Computed edits to a nanobody against a bacterial fibronectin type III domain

The target is a bacterial fibronectin type III domain-containing protein, and the binder is a nanobody, a single antibody domain of 117 residues. Residues are numbered sequentially along each chain shown, not by an antibody numbering scheme.

Target sequence: MIRRPLFSVLAVTVFAAACGGGSDTPAATPAAAAPATASAAAPKPAGTVALIEPSEGAMGGHIDMFRWSPVEGADNYLIIIKAVTGDRTVWESPVMTATETKLPTTVALEPEVHTWSVTARKAGQVIATSAIHRFTITP

Starting nanobody sequence: QVQLQESGGGLVQPGGSLRLSCAASGSIVSTSIAGWYRQAPGKQREPVAISYSEDDTNYAEPVKGRFTISRDNAQNKVYLQMNSLKPEDTAVYYCWLFDLVRRRFSWGQGTQVTVSS

Here is the predicted structure of the unmutated complex.
Amino acid sequence: MIRRPLFSVLAVTVFAAACGGGSDTPAATPAAAAPATASAAAPKPAGTVALIEPSEGAMGGHIDMFRWSPVEGADNYLIIIKAVTGDRTVWESPVMTATETKLPTTVALEPEVHTWSVTARKAGQVIATSAIHRFTITP
Amino acid sequence: QVQLQESGGGLVQPGGSLRLSCAASGSIVSTSIAGWYRQAPGKQREPVAISYSEDDTNYAEPVKGRFTISRDNAQNKVYLQMNSLKPEDTAVYYCWLFDLVRRRFSWGQGTQVTVSS
């Protein structure tokens, strides 16, 4: 008796809708809207963005440079910085192709604990996410 | 404003241990993130340890495995246990608190740690 498990083909188009629970919509100019393509199989998650600087738990009076690893196949990245107090979004970057950024001079990090994270995207879809790193701005 | 007072510094030989204590005025440690910085002569302040909660801590690489941050919420204190001390650990050590309710930092006056034979 030959036993062969049947697999259902799962064709799922997943919209990574940003969670709108605080009106934390990206204010960045989005990349030109790519039309939804009728791709064949659902893609596997591509992986993880590695956060390089600031490192987890970094502390300092002046932190304004953020660096992460490139992700193979990514078109662009978004970085989000939040303050821990009140879970406030301090900055949501525009779409960018670089793997590092300096905080705009119009964005101030108050002395408190912050978090940051990066998503890598391809054709308007998230293909990798980072861990959430914490850093502290001291007075 | 909350005031912090460090104690427990002093002169110790290499390989020795010290325990720093940081006493806060008022009962704010349980609602605060706590940490330690150090500053050696002629150098910038550098991070040492941070406690986000009793079980959520992080350390600077030069001290990882040797130093332990802890807290006593009932006594409103923060500690830094320093083991296997090296001459490079010589610095003034400062505790700090970030009060999550009031969103304010408090800093201590510092305590000198000298590691020398």
């Amino acid at each position: 008796m030959i036993r062969r498990p049947l697999f259902s083909v799962l064709a799922v188009t997943v919209f990574a809708a940003a969670c709108g629970g605080g009106s934390d919509t990206p204010a960045a100019t989005p990349a030109a809207a790519a039309p939804a393509t009728a791709s064949a199989a659902a893609p596997k998650p591509a992986g993880t963005v590695a956060l390089i600087e600031p490192s987890e738990g970094a502390m300092g009076g002046h932190i304004d440079m953020f660096r992460w690893s490139p992700v193979e196949g990514a078109d662009n990245y978004l970085i989000i910085i939040k303050a821990v107090t009140g879970d406030r979004t301090v900055w949501e970057s525009p779409v960018m192709t670089a793997t590092e950024t300096k905080l705009p001079t119009t964005v101030a990090l108050e002395p408190e604990v912050h978090t940051w994270s990066v998503t890598a995207r391809k054709a308007g879809q998230v293909i990798a996410t980072s861990a959430i790193h914490r850093f502290t701005i001291t007075p | 404003q909350v005031q912090l007072q460090e104690s427990g510094g002093g002169l110790v030989q290499p390989g020795g241990s010290l325990r720093l204590s940081c006493a806060a005025s008022g009962s704010i440690v349980s609602t605060s993130i706590a940490g330690w910085y150090r500053q050696a002569p002629g150098k910038q302040r550098e991070p040492v340890a941070i406690s986000y909660s009793e079980d959520d801590t992080n350390y600077a690489e030069p001290v990882k495995g040797r130093f332990t941050i802890s807290r006593d919420n009932a006594q409103n204190k923060v500690y830094l246990q320093m083991n296997s001390l090296k001459p490079e650990d010589t610095a003034v050590y400062y505790c700090w608190l970030f009060d999550l309710v009031r969103r304010r930092f408090s800093w201590g006056q510092g305590t000198q740690v000298t590691v020398s034979s």

The starting design sits on a patch formed by target strand residues E112, V113, R134, T136 and I137, together with loop residues E56, G57, M59, V84, T85, G86, P111, T138 and P139. All three of its binding loops (CDR1 to CDR3) take part. In CDR1, I33 lies against target V113. In CDR2, Y52 rests on target R134, D56 forms a salt bridge with the same arginine, and N58 hydrogen-bonds to the backbone of target E56. In CDR3, W96 meets M59, F98 meets E112, R103 meets T85 with the like-charged R88 close by, and F105 touches P111, E112, T136 and P139. Framework residues Y37 and P47 add contacts to M59, and W107 adds contacts to T138 and P139.

Every structure, gain, loss and neutral result described here is a computational estimate, not a measurement.

Each trial is compared with the baseline, the best-ranked design at that point, which at first is the starting design.

1. The edit is F105G, in CDR3. The predicted effect is strongly negative, and the baseline stands. In the baseline, F105 spreads over target P111, E112, T136 and P139. Glycine has no side chain to cover them, and the model finds no reliable placement for the variant. Loss of that nonpolar surface is a likely reason for the drop.

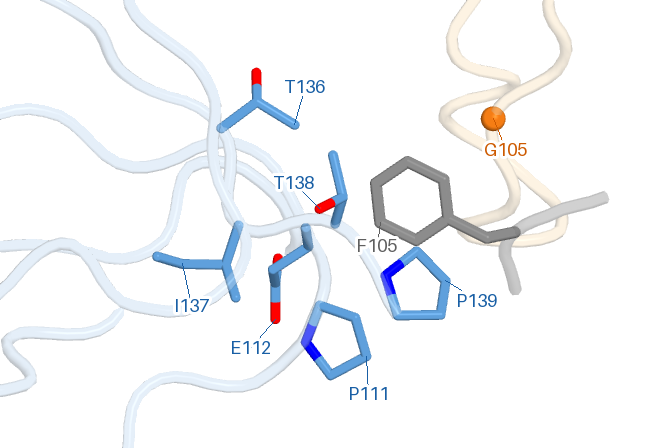
Close-up of F105G, old side chain gray and new residue orange, with target residues including P111, E112, T136 and P139 in blue. Only one of the repeated predictions is pictured each time, with dashes for its possible hydrogen bonds; the text counts only contacts that most of the models share.

2. The edit is I50K, in CDR2. This variant ranks far lower than the baseline, which is kept. I50 makes only slight contact with target G57, so the listed contacts do not account for so large a fall. Lysine is longer than isoleucine and positively charged, and a charge at this largely nonpolar spot may be poorly tolerated. The variant's own pose is too uncertain to show where K50 goes.

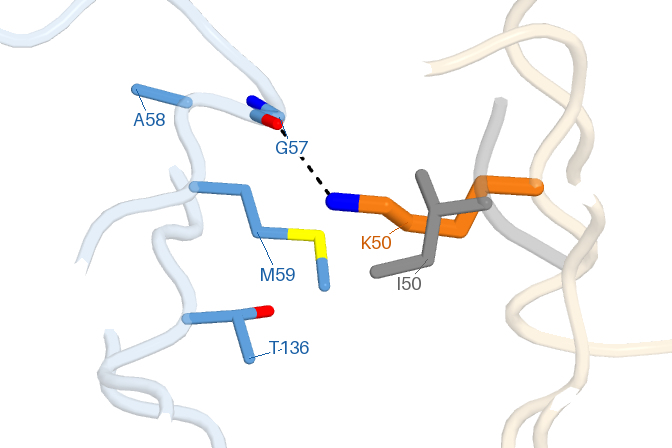
Close-up of I50K with target residues G57, A58, M59 and T136.

3. F105N returns to the CDR3 position of trial 1. It too ranks far below the baseline, so F105 remains. Asparagine does have a side chain, but a small and polar one in place of a large nonpolar ring. It probably cannot replace what phenylalanine offers to P111, E112, T136 and P139 on the target, although no dependable structure of the variant is available to confirm this.

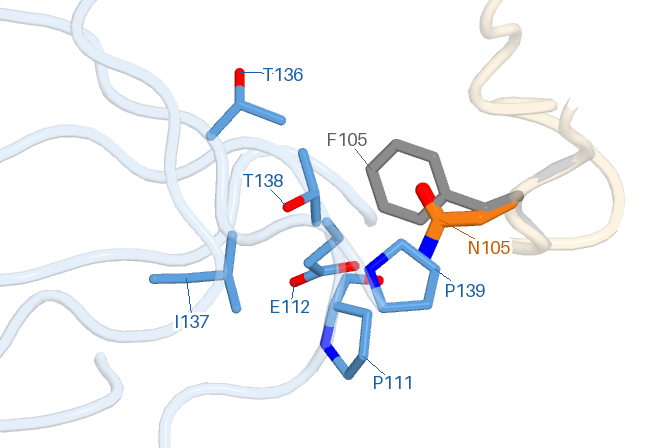
Close-up of F105N, the variant laid onto the earlier design's pose, with target residues including P111, E112, T136 and P139.

4. The edit is Y52R, in CDR2. The predicted effect is strongly negative, and the baseline does not change. Y52 lies against target R134, a pairing in which an aromatic ring can sit favorably beside a positive charge. Arginine removes the ring and sets one positive charge near another, so repulsion is a reasonable inference. The model does not settle on a pose for R52.

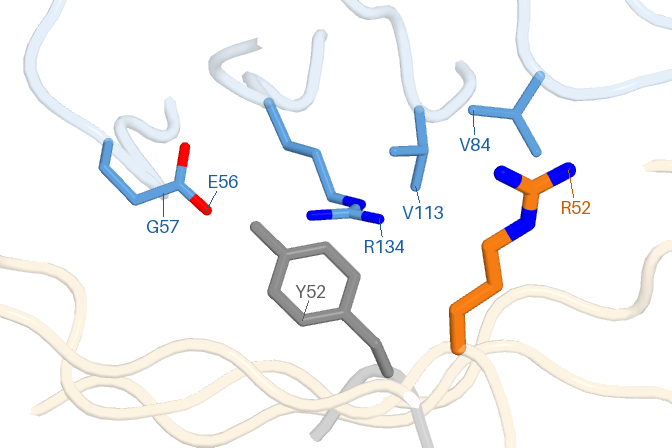
Close-up of Y52R with target residues E56, G57, V84, V113 and R134.

5. With F105L, CDR3 keeps a nonpolar side chain at position 105 but loses the aromatic ring. The variant still ranks far lower, and the baseline is retained. Leucine is greasy enough for a nonpolar contact, so hydrophobicity alone does not seem to satisfy this site. The inference is that the ring's size and flat shape matter against P111, E112, T136 and P139. The predicted pose is too unsure to test that directly.

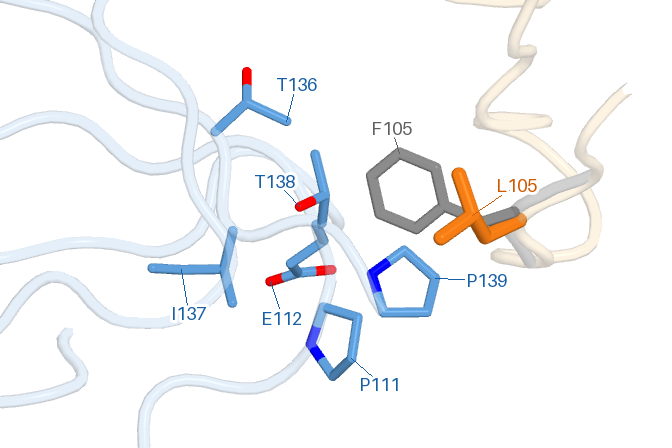
Close-up of F105L, the variant laid onto the earlier design's pose, with target residues including P111, E112, T136 and P139.

6. The edit is F105T, again in CDR3. Its predicted effect is strongly negative, leaving the baseline in place. Threonine is much smaller than phenylalanine and carries a hydroxyl group. It presumably gives up most of the surface that F105 lays over the target's P111, E112, T136 and P139, though the model offers no firm position for T105.

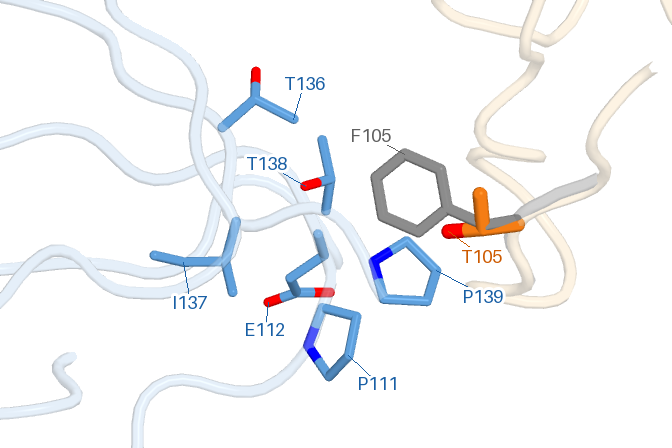
Close-up of F105T, the variant laid onto the earlier design's pose, with target residues including P111, E112, T136 and P139.

7. F105Y is the most conservative edit at this CDR3 position, keeping the ring and adding a hydroxyl. It ranks lower than the baseline, a plain loss rather than a severe one, and F105 stays. The added polar group may fit poorly where F105 meets P111, E112, T136 and P139 on the target. This remains tentative, since the contacts of Y105 are not confidently modelled.

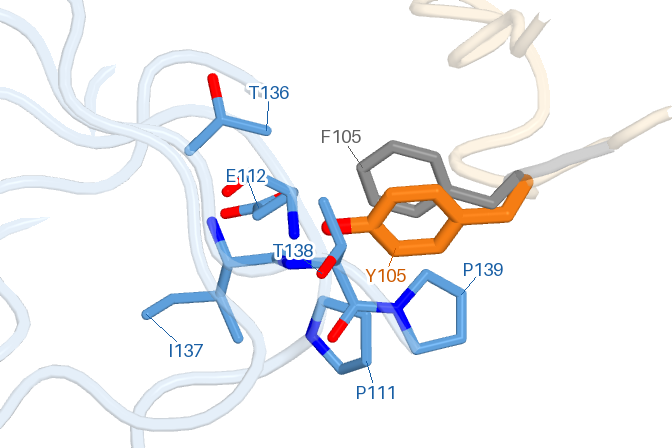
Close-up of F105Y, the variant laid onto the earlier design's pose, with target residues including P111, E112, T136 and P139.

8. The edit is F98L, in CDR3. The predicted effect is positive, and F98L is carried forward into a new baseline. F98 touches only target E112, whereas L98 reaches T85, E112 and V113. A smaller nonpolar side chain may suit this mixed surface better than a bulky ring. The change has a cost elsewhere, because binder residues Y37 and W96 both lose their modelled contacts with target M59.

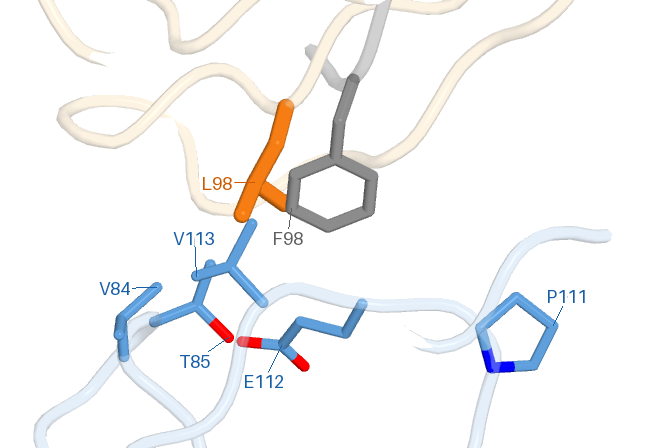
Close-up of F98L with target residues V84, T85, P111, E112 and V113.

9. The edit is R103Y, in CDR3, made on the F98L design. It ranks about level with the baseline, which is left as it is. R103 and Y103 both lie against target T85 and G86. Since the contacts are the same with or without the positive charge, that charge probably contributes little here.

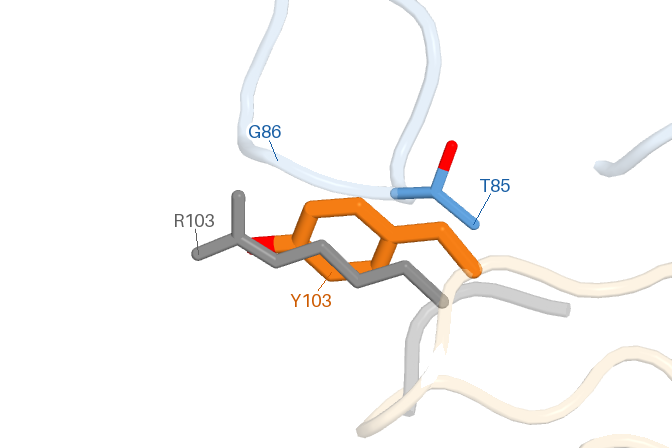
Close-up of R103Y with target residues T85 and G86.

10. D99N, also in CDR3, is predicted to be neutral, and the baseline keeps D99. The edit removes a negative charge while barely altering the side chain's size. Both D99 and N99 graze target T85 and do little else, so a flat result is what a position at the margin of the interface would be expected to give.

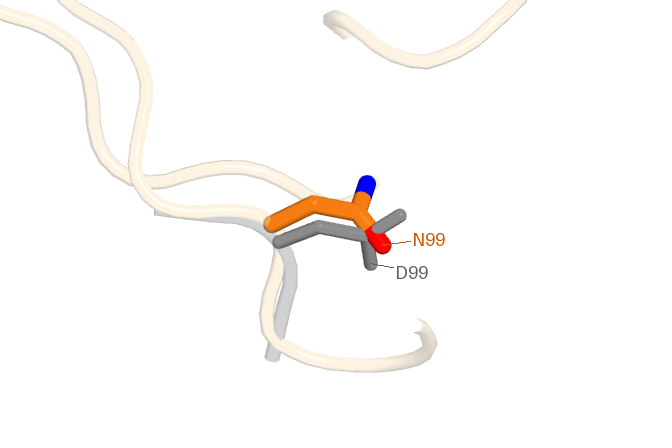
Close-up of D99N, with no target residue close enough to be drawn.

11. The edit is Y52V, in CDR2. The variant ranks far lower, and the baseline retains Y52. Valine is nonpolar but small, with no ring to set against target R134. Unlike the arginine of trial 4, it brings no repelling charge, so losing the tyrosine appears harmful in itself. No trustworthy pose is available for V52.

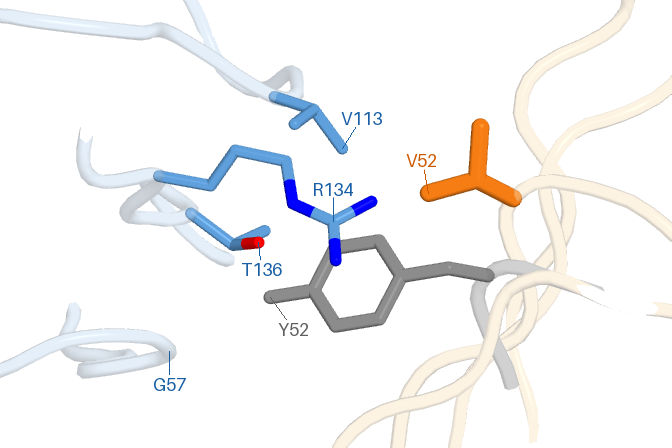
Close-up of Y52V with target residues G57, V113, R134 and T136.

12. The edit is I50V, in CDR2. Its predicted effect is close to nil, and the baseline is unchanged. In the current baseline I50 touches target M59 and T136, while the slightly shorter V50 keeps only M59. Losing the T136 contact seems to matter little as long as the side chain stays nonpolar, in contrast to the lysine of trial 2.

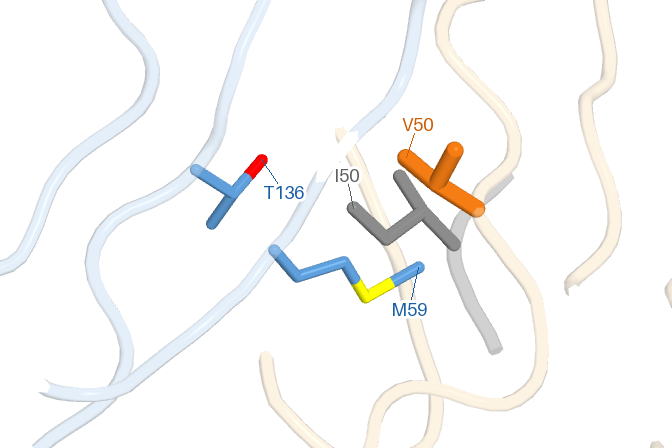
Close-up of I50V with target residues M59 and T136.

13. The edit is F105S, in CDR3. It ranks far below the baseline, so F105 is kept. In the current baseline F105 covers target P111, E112 and P139. Serine is tiny and polar, and it likely leaves that surface exposed. As with the other variants here, the model cannot place the new residue with confidence.

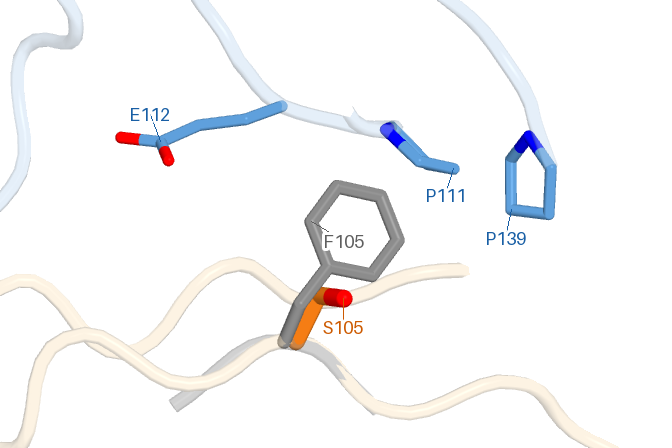
Close-up of F105S, the variant laid onto the earlier design's pose, with target residues P111, E112 and P139.

14. The edit is N58F, in CDR2. The predicted effect is strongly positive, and N58F joins F98L in the new baseline. N58 hydrogen-bonds to the backbone of target E56 and G57. F58 gives up those bonds and instead lies across the same two residues, so a broad ring appears to serve better here than a small polar group. Other contacts move as well: Y37 regains M59, R45 gains a hydrogen bond and side-chain contact with T138, and I50 loses M59. The share owed to each is unknown.

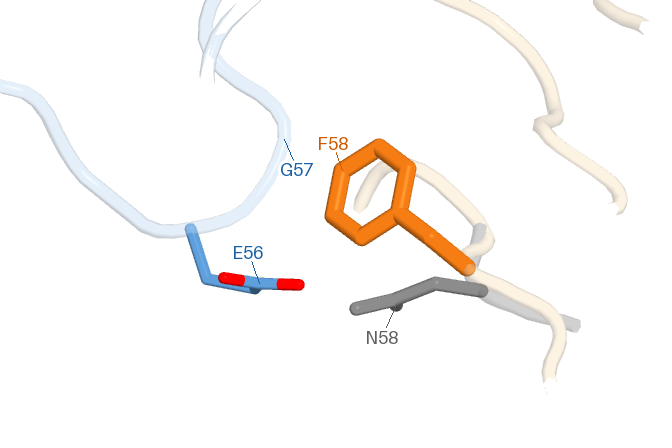
Close-up of N58F, the old binder laid onto the new pose, with target residues E56 and G57.

15. Y52M, in CDR2, is made on the design carrying F98L and N58F. It ranks far lower, and the baseline stands. M52 still touches target R134 and adds V113, yet the whole binder shifts. R45 trades T138 for P139, P47 picks up G60, and Y37 loses M59. Contact with R134 is therefore not enough by itself; the aromatic ring of Y52 is probably what methionine fails to replace.

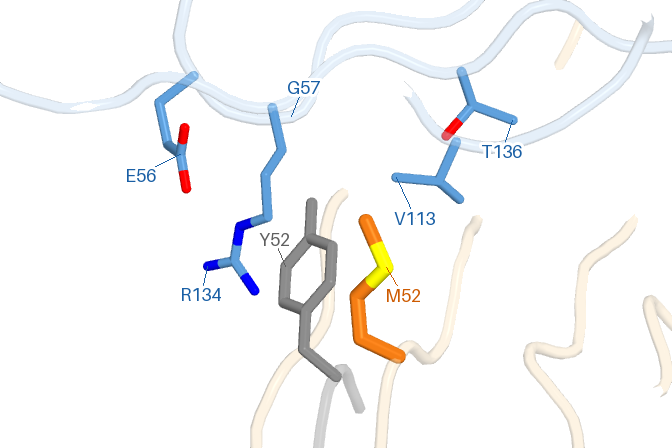
Close-up of Y52M with target residues E56, G57, V113, R134 and T136.

16. The edit is D56Y, in CDR2. The predicted effect is negative, and D56 remains in the baseline. D56 forms a salt bridge with target R134. Y56 still lies against that arginine and gains a hydrogen bond to target E56, but it has no negative charge to pair with R134. Losing the charge pairing is the likely reason for the lower rank.

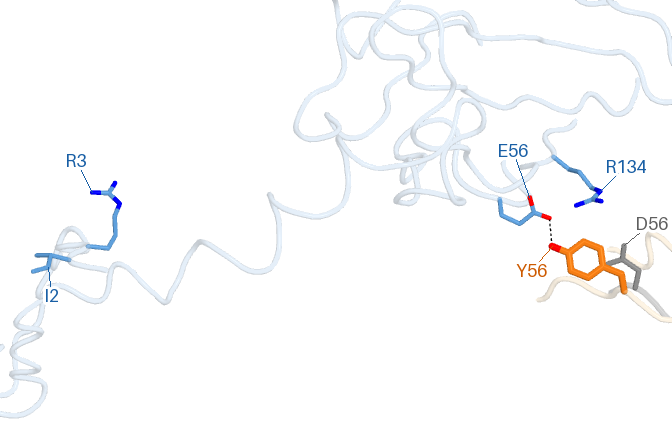
Close-up of D56Y with target residues I2, R3, E56 and R134.

17. The edit is L98T, in CDR3, at the position changed in trial 8. It ranks lower than the baseline, which keeps L98. L98 sits firmly against target T85, E112 and V113, while T98 makes only light contact with them and with V84. Threonine is smaller and more polar, which may explain the weaker contact. New contacts from Y37 to T138, R45 to the backbone of P139, and L100 to V84 do not make up the difference.

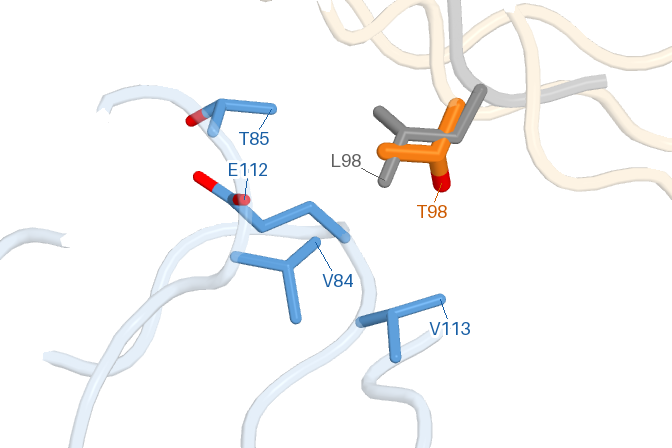
Close-up of L98T with target residues V84, T85, E112 and V113.

The best-ranked design overall carries two edits, F98L and N58F, and ranks far higher than the start. Its interface is predicted with moderate confidence, and whether it binds in reality is unknown.

Final nanobody sequence: QVQLQESGGGLVQPGGSLRLSCAASGSIVSTSIAGWYRQAPGKQREPVAISYSEDDTFYAEPVKGRFTISRDNAQNKVYLQMNSLKPEDTAVYYCWLLDLVRRRFSWGQGTQVTVSS

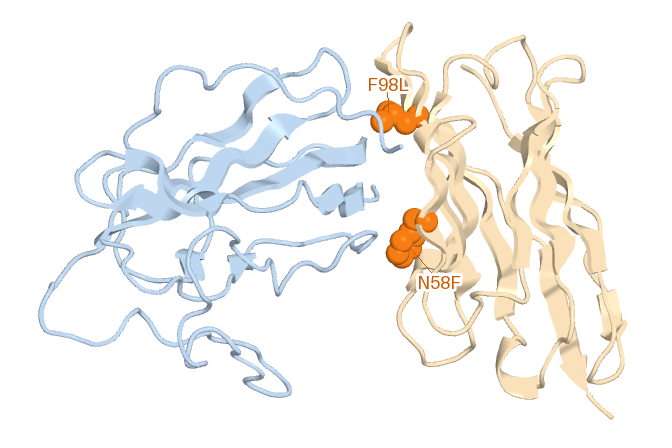
The whole final complex, target in pale blue and binder in pale orange, with the side chains that differ from the start, L98 and F58, as orange spheres.

What the predictions favor for this target is a nonpolar and aromatic binding surface with one well-placed negative charge. Position 105 carries much of the interface and calls for phenylalanine. Glycine, asparagine, leucine, threonine and serine all rank far lower, and even tyrosine loses ground, so both the ring and its nonpolar character seem to count. Position 52 calls for tyrosine beside target R134; arginine, valine and methionine are all strongly disfavored. Position 56 favors aspartate, which can pair with R134, over tyrosine.

At position 58, a large aromatic side chain against E56 and G57 is favored over asparagine, although shifts elsewhere may share in that gain. At position 98, leucine ranks above both phenylalanine and threonine, which suggests a medium-sized nonpolar side chain. Position 50 accepts isoleucine or valine but not lysine. Positions 99 and 103 look tolerant of the single edits tried, D99N and R103Y, and offer little predicted leverage.

The predictions advise against small or polar replacements at position 105, loss of the ring at position 52, and a positive charge at position 50 or 52. They also suggest that keeping a contact is not the same as keeping its value: M52 and Y56 both still touch R134, and both rank lower.